The target was an EAL domain-containing protein from Chromobacteriaceae.

Target sequence: MHYQPQLDCRSGRVIGAEALMRWNSSALGRWVSPADFIPLAERDGFIVELGDWSMAHVMRTLRAWQDAGCLPAGFKMAINLSARQLTPALPARVACLLGETGIAPSLIELEITESYFSPDMAAMADIARQLRRLGLRLAIDDFGTGYSILAHLRHIPANTVKIDRGLTRKVLSVARDHIIMRNLIRMIRDLGMQSVCEGVETAEELAALREMGADAWQGFLSTPAVSAEEFIGFLALAPLKRAG

Starting minibinder sequence: MSRRMRRERDVMRRELEAMAARLDEALRAGTLSPDAALLFTLKVDFLKAKFDDVNEELTRYQQRFIRAQ

Computed backbone of the complex, before any changes:
């Protein structure tokens, strides 16, 4: 697992991270891209077992970081879910992991990743409500990936909307995308949710998103996803940014 | 607790060894498509990761016991 920091647009402080699957295969002697292995795992159904292990691993890592005193106030860890994992059994499994690790549920933000079209939005919304009752945060991660975010915003009790890098990349160069982004950020705020802009690579992109009122960002402008050890090193350096 | 964890480790080790052998045989035979080979390799590496987690837990448990002495 690697971790990419999420930063507050106004203060520049680290407010969280996204946990991202990374596979360094000893048998192949190389790193294997998530773009190669995640779709295979999803088609096979192995993503359910892999995703459960990943979630447990991240939660144990968070416990270790909490015990070491490394986490800033208000920190959250974003963990991606496959649609195959979003089942009626999931809330009980998450509750079990929270009990085993002893971490506060508010440290966890589960991201609903749109790898598939959901056949039953009402069932998804019910599962999402159960997860929220455990005290977790929820994020919708989908704008710019081909599915309507409005359906998710209307039915899923989410705290956060993550705006895909496809739209971020065009915010300076395509006038239509600039207008869409500005109005999307406003809508997210008016609904009482937080926006997180993905794929921010330049200071100019960040400045434009800040002017639009985006709440948080992640991208190569700060750092790519890094190991747990490197992430802790990044947090230690961030005290200067926390003063801002 | 420690006895249960050791039993779990031993079961995992046997599973890992069996899966790795099956993967090696299938790769030598050339009977897998590239996607099937990648997925099988992922499952073997996944078992290795789980096995490492169990070993790491056993190490932490033993260290806590020593410190409590």
């Amino acid at each position: 697992m690697h971790y990419q920091p999420q930063l507050d647009c106004r203060s520049g402080r680290v407010i969280g991270a996204e946990a991202l699957m990374r596979w360094n295969s000893s048998a192949l002697g190389r790193w294997v891209s998530p773009a190669d292995f995640i779709p295979l795992a999803e088609r096979d159904g192995f993503i359910v077992e892999l995703g459960d292990w990943s979630m447990a691993h991240v939660m144990r890592t968070l416990r270790a970081w909490q015990d070491a005193g490394c986490l800033p106030a208000g920190f959250k860890m974003a963990i991606n879910l496959s649609a195959r994992q979003l089942t009626p059994a999931l809330p009980a499994r998450v509750a079990c992991l929270l009990g085993e690790t002893g971490i506060a549920p508010s440290l966890i933000e589960l991201e609903i990743t749109e790898s598939y079209f959901s056949p039953d939005m009402a069932a998804m919304a019910d599962i999402a409500r159960q997860l929220r009752r455990l005290g977790l945060r929820l994020a919708i991660d989908d704008f710019g990936t081909g599915y309507s975010i409005l359906a998710h915003l209307r039915h899923i009790p989410a705290n956060t909307v993550k705006i895909d890098r496809g739209l971020t990349r065009k915010v300076l160069s395509v006038a239509r995308d600039h207008i869409i982004m500005r109005n999307l950020i406003r809508m997210i705020r008016d609904l009482g949710m937080q926006s997180v802009c993905e794929g921010v690579e330049t200071a100019e992109e960040l400045a434009a998103l800040r002017e639009m009122g985006a709440d948080a960002w992640q991208g190569f402008l700060s750092t790519p996803a890094v190991s747990a050890e490197e992430f802790i090193g990044f947090l230690a350096l961030a005290p200067l940014k926390r003063a801002g | 607790m420690s006895r249960r964890m050791r039993r779990e480790r031993d079961v995992m080790r046997r599973e890992l060894e069996a899966m790795a052998a099956r993967l090696d045989e299938a790769l030598r035979a050339g009977t897998l498509s590239p996607d099937a080979a990648l997925l099988f390799t992922l499952k073997v590496d996944f078992l290795k990761a789980k096995f490492d987690d169990v070993n790491e837990e056993l190490t932490r448990y033993q260290q806590r016991f020593i410190r409590a002495q």

All structures and outcomes here were computed rather than measured, and real binding may differ.

The first mutant combined L42E and K50R in the binder's second helix, and predicted affinity fell sharply. L42 had rested against target W23, F37 and F46, while K50 paired with target E49 and touched target W53. The mutant could not be placed reliably on the target. Burying a carboxylate among aromatic rings was the likelier problem, although the replacements were not separated. The starting design remained the current lead.

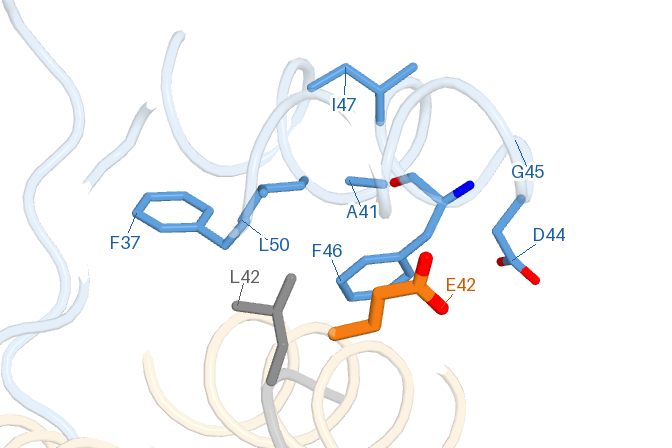
L42E laid onto the earlier pose near target F37, F46 and L50, with the old side chain gray, the new one orange and target residues blue. These views use one predicted model apiece and draw its polar contacts as dashes; the text follows the consensus of the predictions, so the two can differ.

A29R, in the first helix, left predicted affinity about where it was. Neither alanine nor the much longer arginine made lasting contact with the target, so the new charge apparently found no partner. It was not kept.

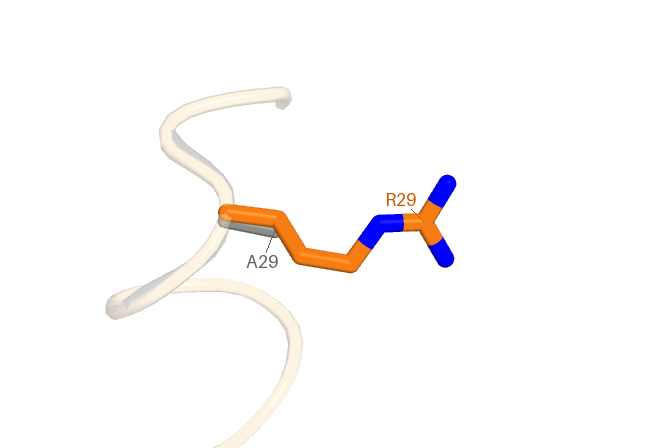
A29R, with no target residue near enough to draw.

F46L, in the second helix, brought a predicted gain. Leucine lay against the same target residues as phenylalanine had: F46, E49, L50 and W53. The smaller hydrophobic side chain may have fitted more easily in this design, but the contacts did not show why. This mutant became the current lead.

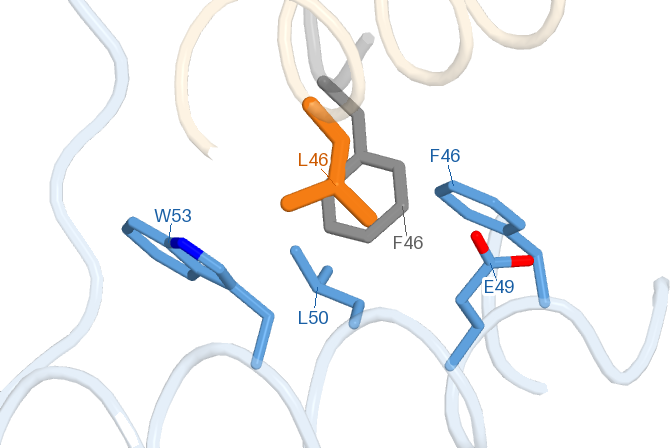
Binder F46L among target F46, E49, L50 and W53.

With L27A in the binder's first helix, predicted affinity fell. Neither residue engaged the target steadily, yet binder D53 lost a hydrogen bond to target H57. Trimming the leucine may have loosened the binder's own helical packing and disturbed the interface indirectly. Leucine stayed.

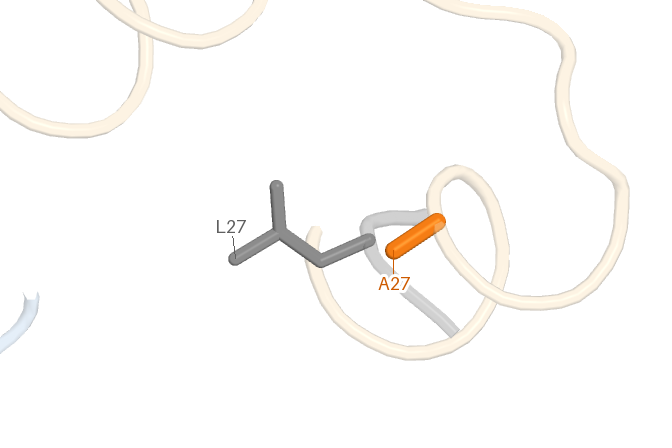
Binder L27A, with no target residue within drawing range.

Pairing A37V with L46F in the second helix produced a predicted loss. Binder position 37 had no stable target contact either way, and the restored phenylalanine met the same neighbours as leucine. Undoing the earlier favourable replacement could account for the result, leaving the valine's effect unknown. Neither was carried forward.

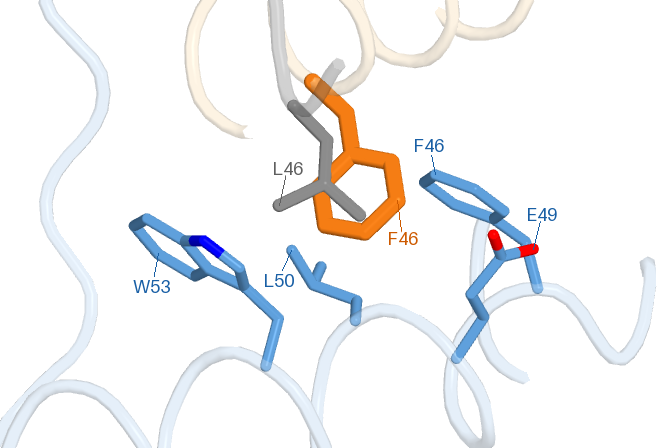
Binder L46F beside target F46, E49, L50 and W53.

D53E, in the loop after the second helix, was essentially neutral for predicted affinity. Aspartate had hydrogen-bonded to target W53 and H57. The longer glutamate kept the bond to W53, leaned on that ring, and traded H57 for a salt bridge with target R60. The exchange seemed to balance out, and the current lead was unchanged.

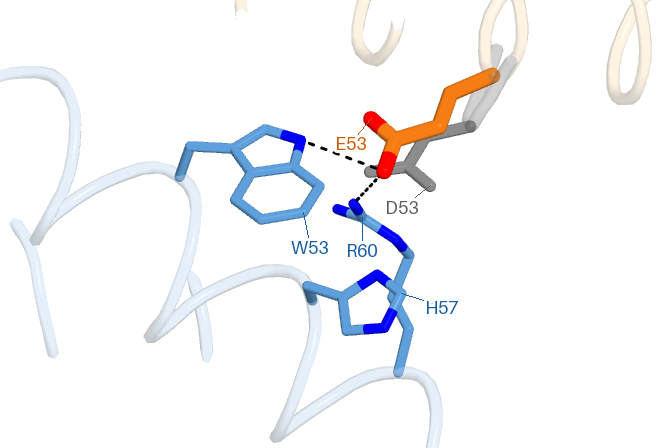
Binder D53E with target W53, H57 and R60.

Predicted affinity fell with D45V, in the second helix. Aspartate had formed hydrogen bonds with target W23 and S25, whereas valine, lacking polar side-chain atoms, could only rest against W23. Binder T41 also lost touch with target L28. A new salt bridge from binder E57 to target R60 evidently did not compensate, suggesting that this spot needed a hydrogen-bond acceptor. Aspartate was retained.

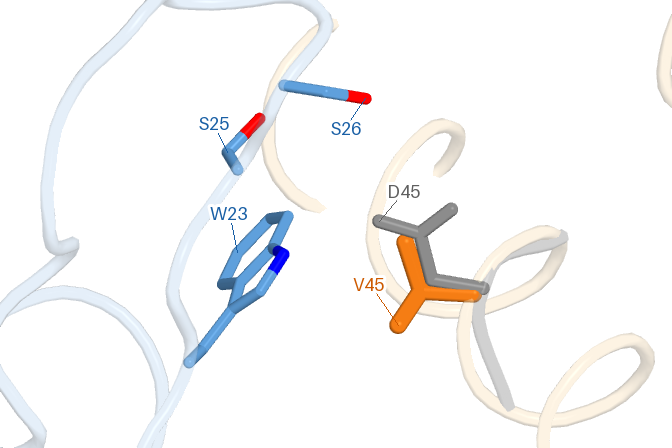
D45V next to target W23, S25 and S26.

The next mutant carried T41V in the second helix and E56P in the third, and predicted affinity rose. Valine sat against target W23 and L28 as threonine had, with a methyl in place of a hydroxyl, which plausibly suited those nonpolar neighbours. Binder position 56 made no persistent target contact before or after, but proline restricts the backbone and may have repositioned the third helix.

Binder Q62 now touched target A27, Q63 hydrogen-bonded to that alanine's backbone, and binder M12 reached target F46. Meanwhile, binder D53 gave up its bonds to target W53 and H57. Neither replacement could be credited alone, and both passed into the current lead.

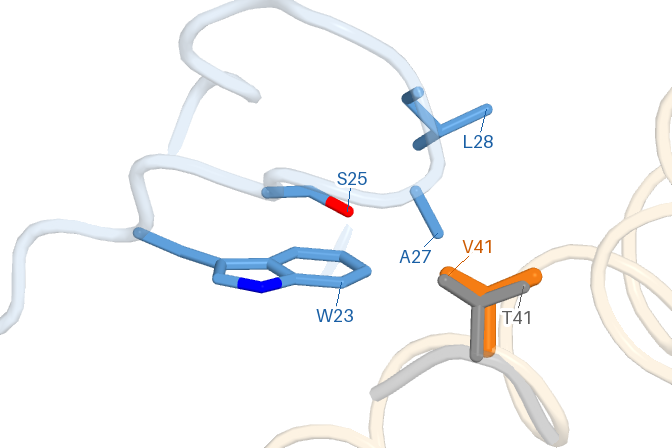
T41V with target W23, S25, A27 and L28.

D35P and D45E, both in the second helix, together caused a large predicted loss. Proline preserved the contact with target L40 but removed the salt bridge that D35 made with target R43. Glutamate kept the hydrogen bonds to target W23 and S25 and added others to the backbone of target S26 and A27. A few contacts appeared elsewhere, but those recently made by binder M12, Q62 and Q63 vanished. The missing charge pair, the proline's rigidity or the glutamate's extra length could each have mattered, and the pair was dropped.

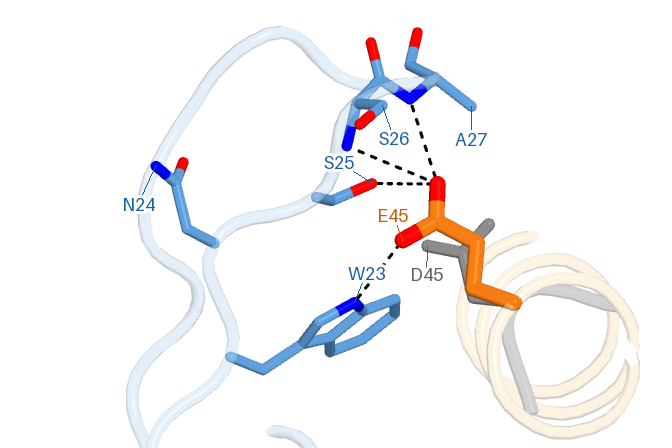
D45E alongside the target stretch from W23 to A27.

L46F was then tried alone, and it gave a predicted gain. Once again, both side chains touched target F46, E49, L50 and W53, so the contacts did not explain why the earlier preference had reversed. The binder now carried V41 and P56, and a subtly different seating may have favoured the larger ring. Phenylalanine returned to the current lead.

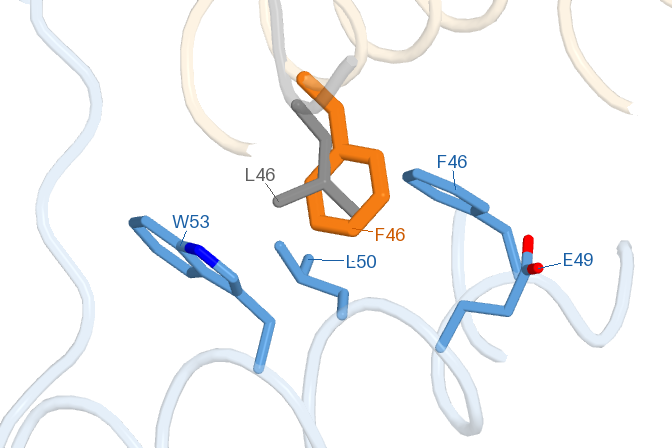
Binder L46F surrounded by target F46, E49, L50 and W53.

When L38K in the second helix was combined with Q62L in the third, predicted affinity fell steeply. Lysine still lay against target W23 and L40, but brought a charge to a hydrophobic surface that leucine had covered. L62 only grazed target A27, where glutamine had made fuller contact, and binder Q63 lost its bond to that residue's backbone. The cost of stripping water from the lysine was a plausible cause, though not an isolated one. Both replacements were discarded.

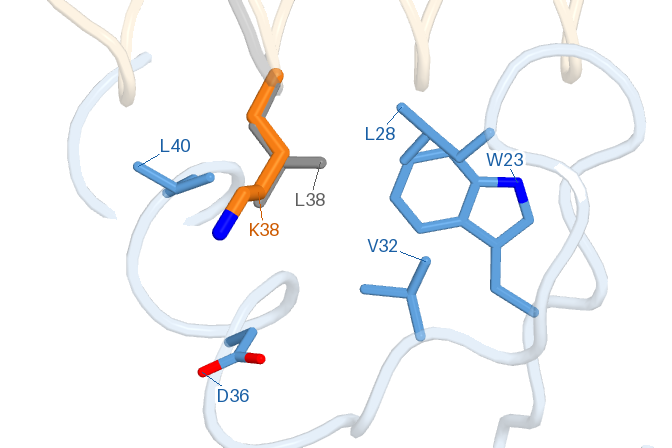
L38K amid target W23, L28, V32, D36 and L40.

Q63E, in the third helix, made no appreciable difference to predicted affinity. Glutamine's amide had bonded to the backbone of target A27, while glutamate found no regular partner. That hydrogen bond therefore appeared to contribute little. The current lead kept glutamine.

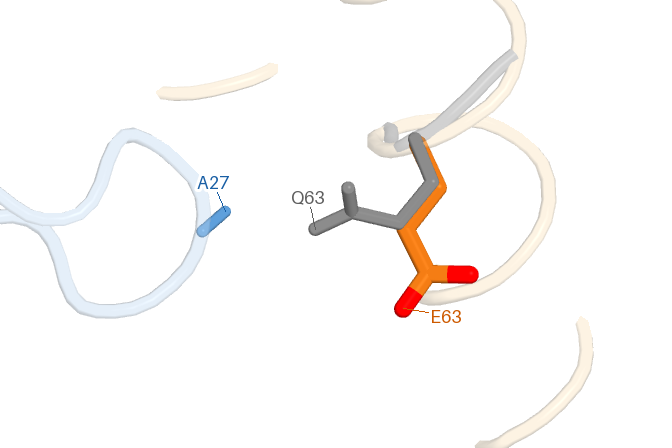
Q63E near target A27.

A mutant with L39A and V41I, both in the second helix, showed a large predicted loss. L39 had leaned on target D44, and V41 on target W23 and L28; afterwards, no dependable binding arrangement emerged. Alanine removed packing surface, while isoleucine added bulk at a possibly tight spot. Either or both could have unseated the helix, and neither was adopted.

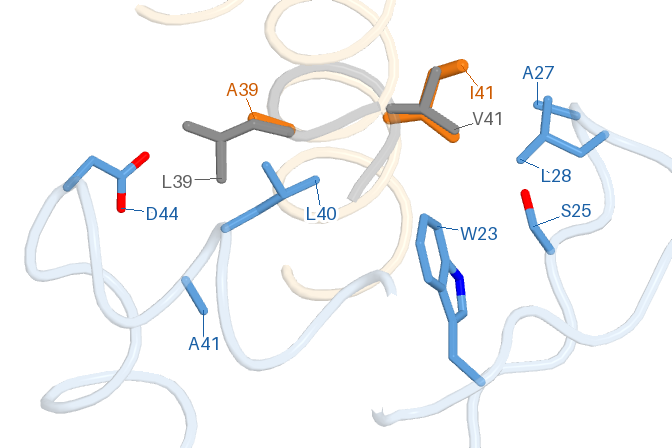
V41I and L39A with target residues including W23, L28, L40 and D44.

Predicted affinity held roughly steady with I66V in the third helix. Although one carbon smaller, valine still reached target A27 and L28, as isoleucine had. Binder Q63 lost its backbone hydrogen bond, again at little apparent cost. The current lead stayed as it was.

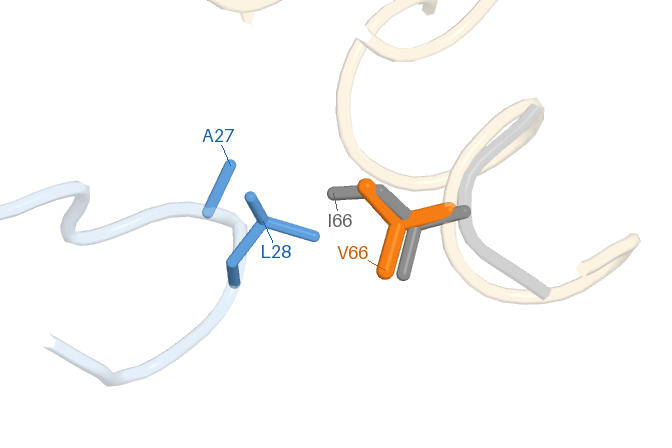
I66V against target A27 and L28.

K50W, in the second helix, led to a predicted loss. Lysine had lain along target W53, and tryptophan touched both that residue and target R60. However, binder R4 came close to target R93, bringing two positive charges together, and binder Q63 let go of target A27. That repulsion, or the strain of accommodating a bulky ring, may have outweighed the added contact. Lysine was kept.

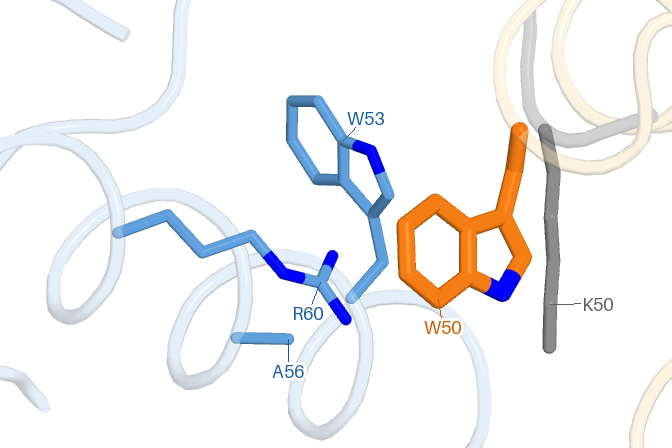
K50W with target W53, A56 and R60.

After L38Y in the second helix, predicted affinity fell far below that of the current lead. Leucine had contacted target W23 and L40; tyrosine kept L40 but left W23 for target L28, D36 and F37. Its neighbours rearranged too. Despite some new contacts, binder V41 lost target W23, and binder M12 and L42 both lost target F46. The larger ring seemed to disrupt the central packing, and it was not retained.

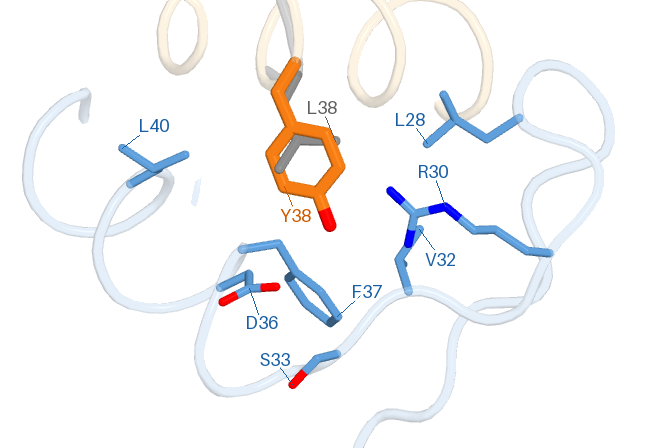
L38Y among target L28, V32, D36, F37 and L40.

L42F, one helical turn further along, resulted in a predicted loss. Phenylalanine preserved leucine's contacts with target W23, F37 and F46 and also reached target L50, so no missing contact explained the outcome. A rigid, flat ring may simply have fitted this aromatic pocket less well than branched leucine, which remained in place.

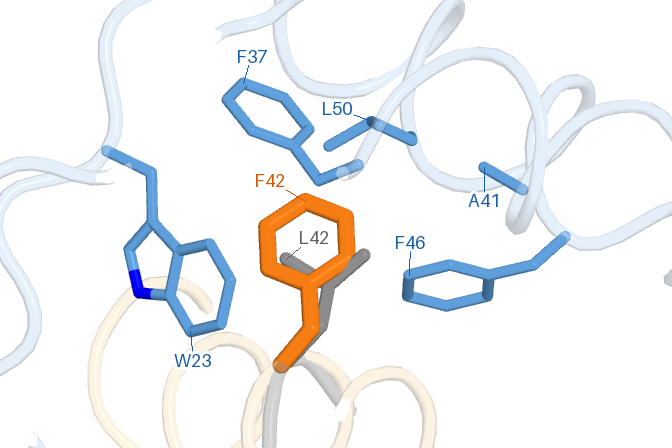
L42F with target W23, F37, A41, F46 and L50.

For Q63V, in the third helix, the predicted loss was large. Valine lacked glutamine's hydrogen bond to the backbone of target A27, made no consistent contact of its own, and the binder shifted on the target. Since Q63E had lost the same bond without penalty, the bond alone was an unlikely explanation. Valine's hydrophobicity or weaker helix preference may have prompted the shift. The replacement was set aside.

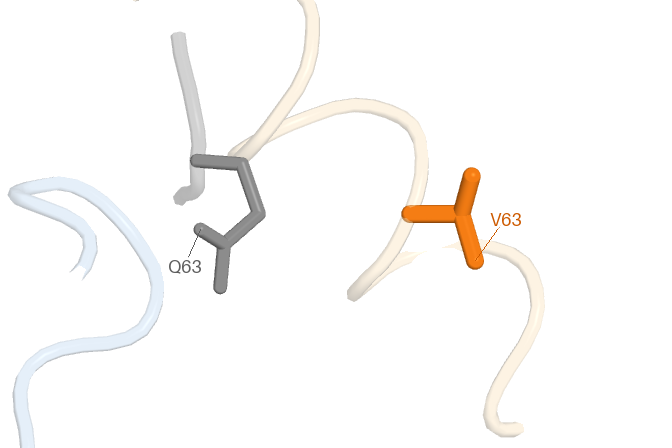
Q63V with the old binder laid onto the new pose and no target residue close enough to draw.

The best design overall was the one obtained when L46F was made alone. It differed from the start only by T41V and E56P, yet its predicted affinity was far higher and its interface was modelled with confidence.

Final sequence: MSRRMRRERDVMRRELEAMAARLDEALRAGTLSPDAALLFVLKVDFLKAKFDDVNPELTRYQQRFIRAQ

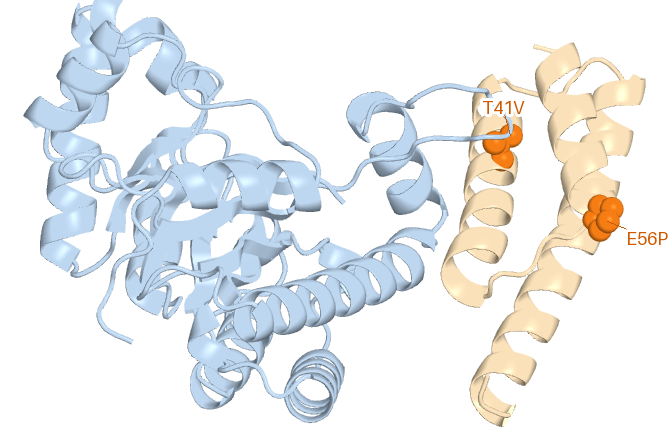
The final complex, with the target pale blue, the binder pale orange and the side chains that differ from the start as orange spheres.

Taken together, the predictions favoured a binder whose second helix laid moderately sized hydrophobic side chains across target W23, L28, F37, L40 and F46. On the binder, that meant leucine at 38 and 42 and valine at 41, the valine having been tested only together with proline at 56. Binder position 46 carried a hydrophobic group against target F46, L50 and W53, with phenylalanine preferred in the final background and leucine in the original. Around this core, binder D45 supplied a short acceptor for target W23 and S25, D35 paired with target R43, and L39 and the untested K43 met target D44 through packing and a salt bridge, respectively. The third helix covered target A27 and L28 and tolerated glutamate at 63 or valine at 66.

The predictions argued against aromatic bulk at binder positions 38, 42 and 50, valine at 45 or 63, and trimming binder L27. Charges at 38 or 42 also looked unfavourable, though they appeared only in double mutants, and D35P with D45E and L39A with V41I were disfavoured as pairs. Throughout, preserving the fit of the hydrophobic core seemed to matter more to predicted affinity than adding contacts.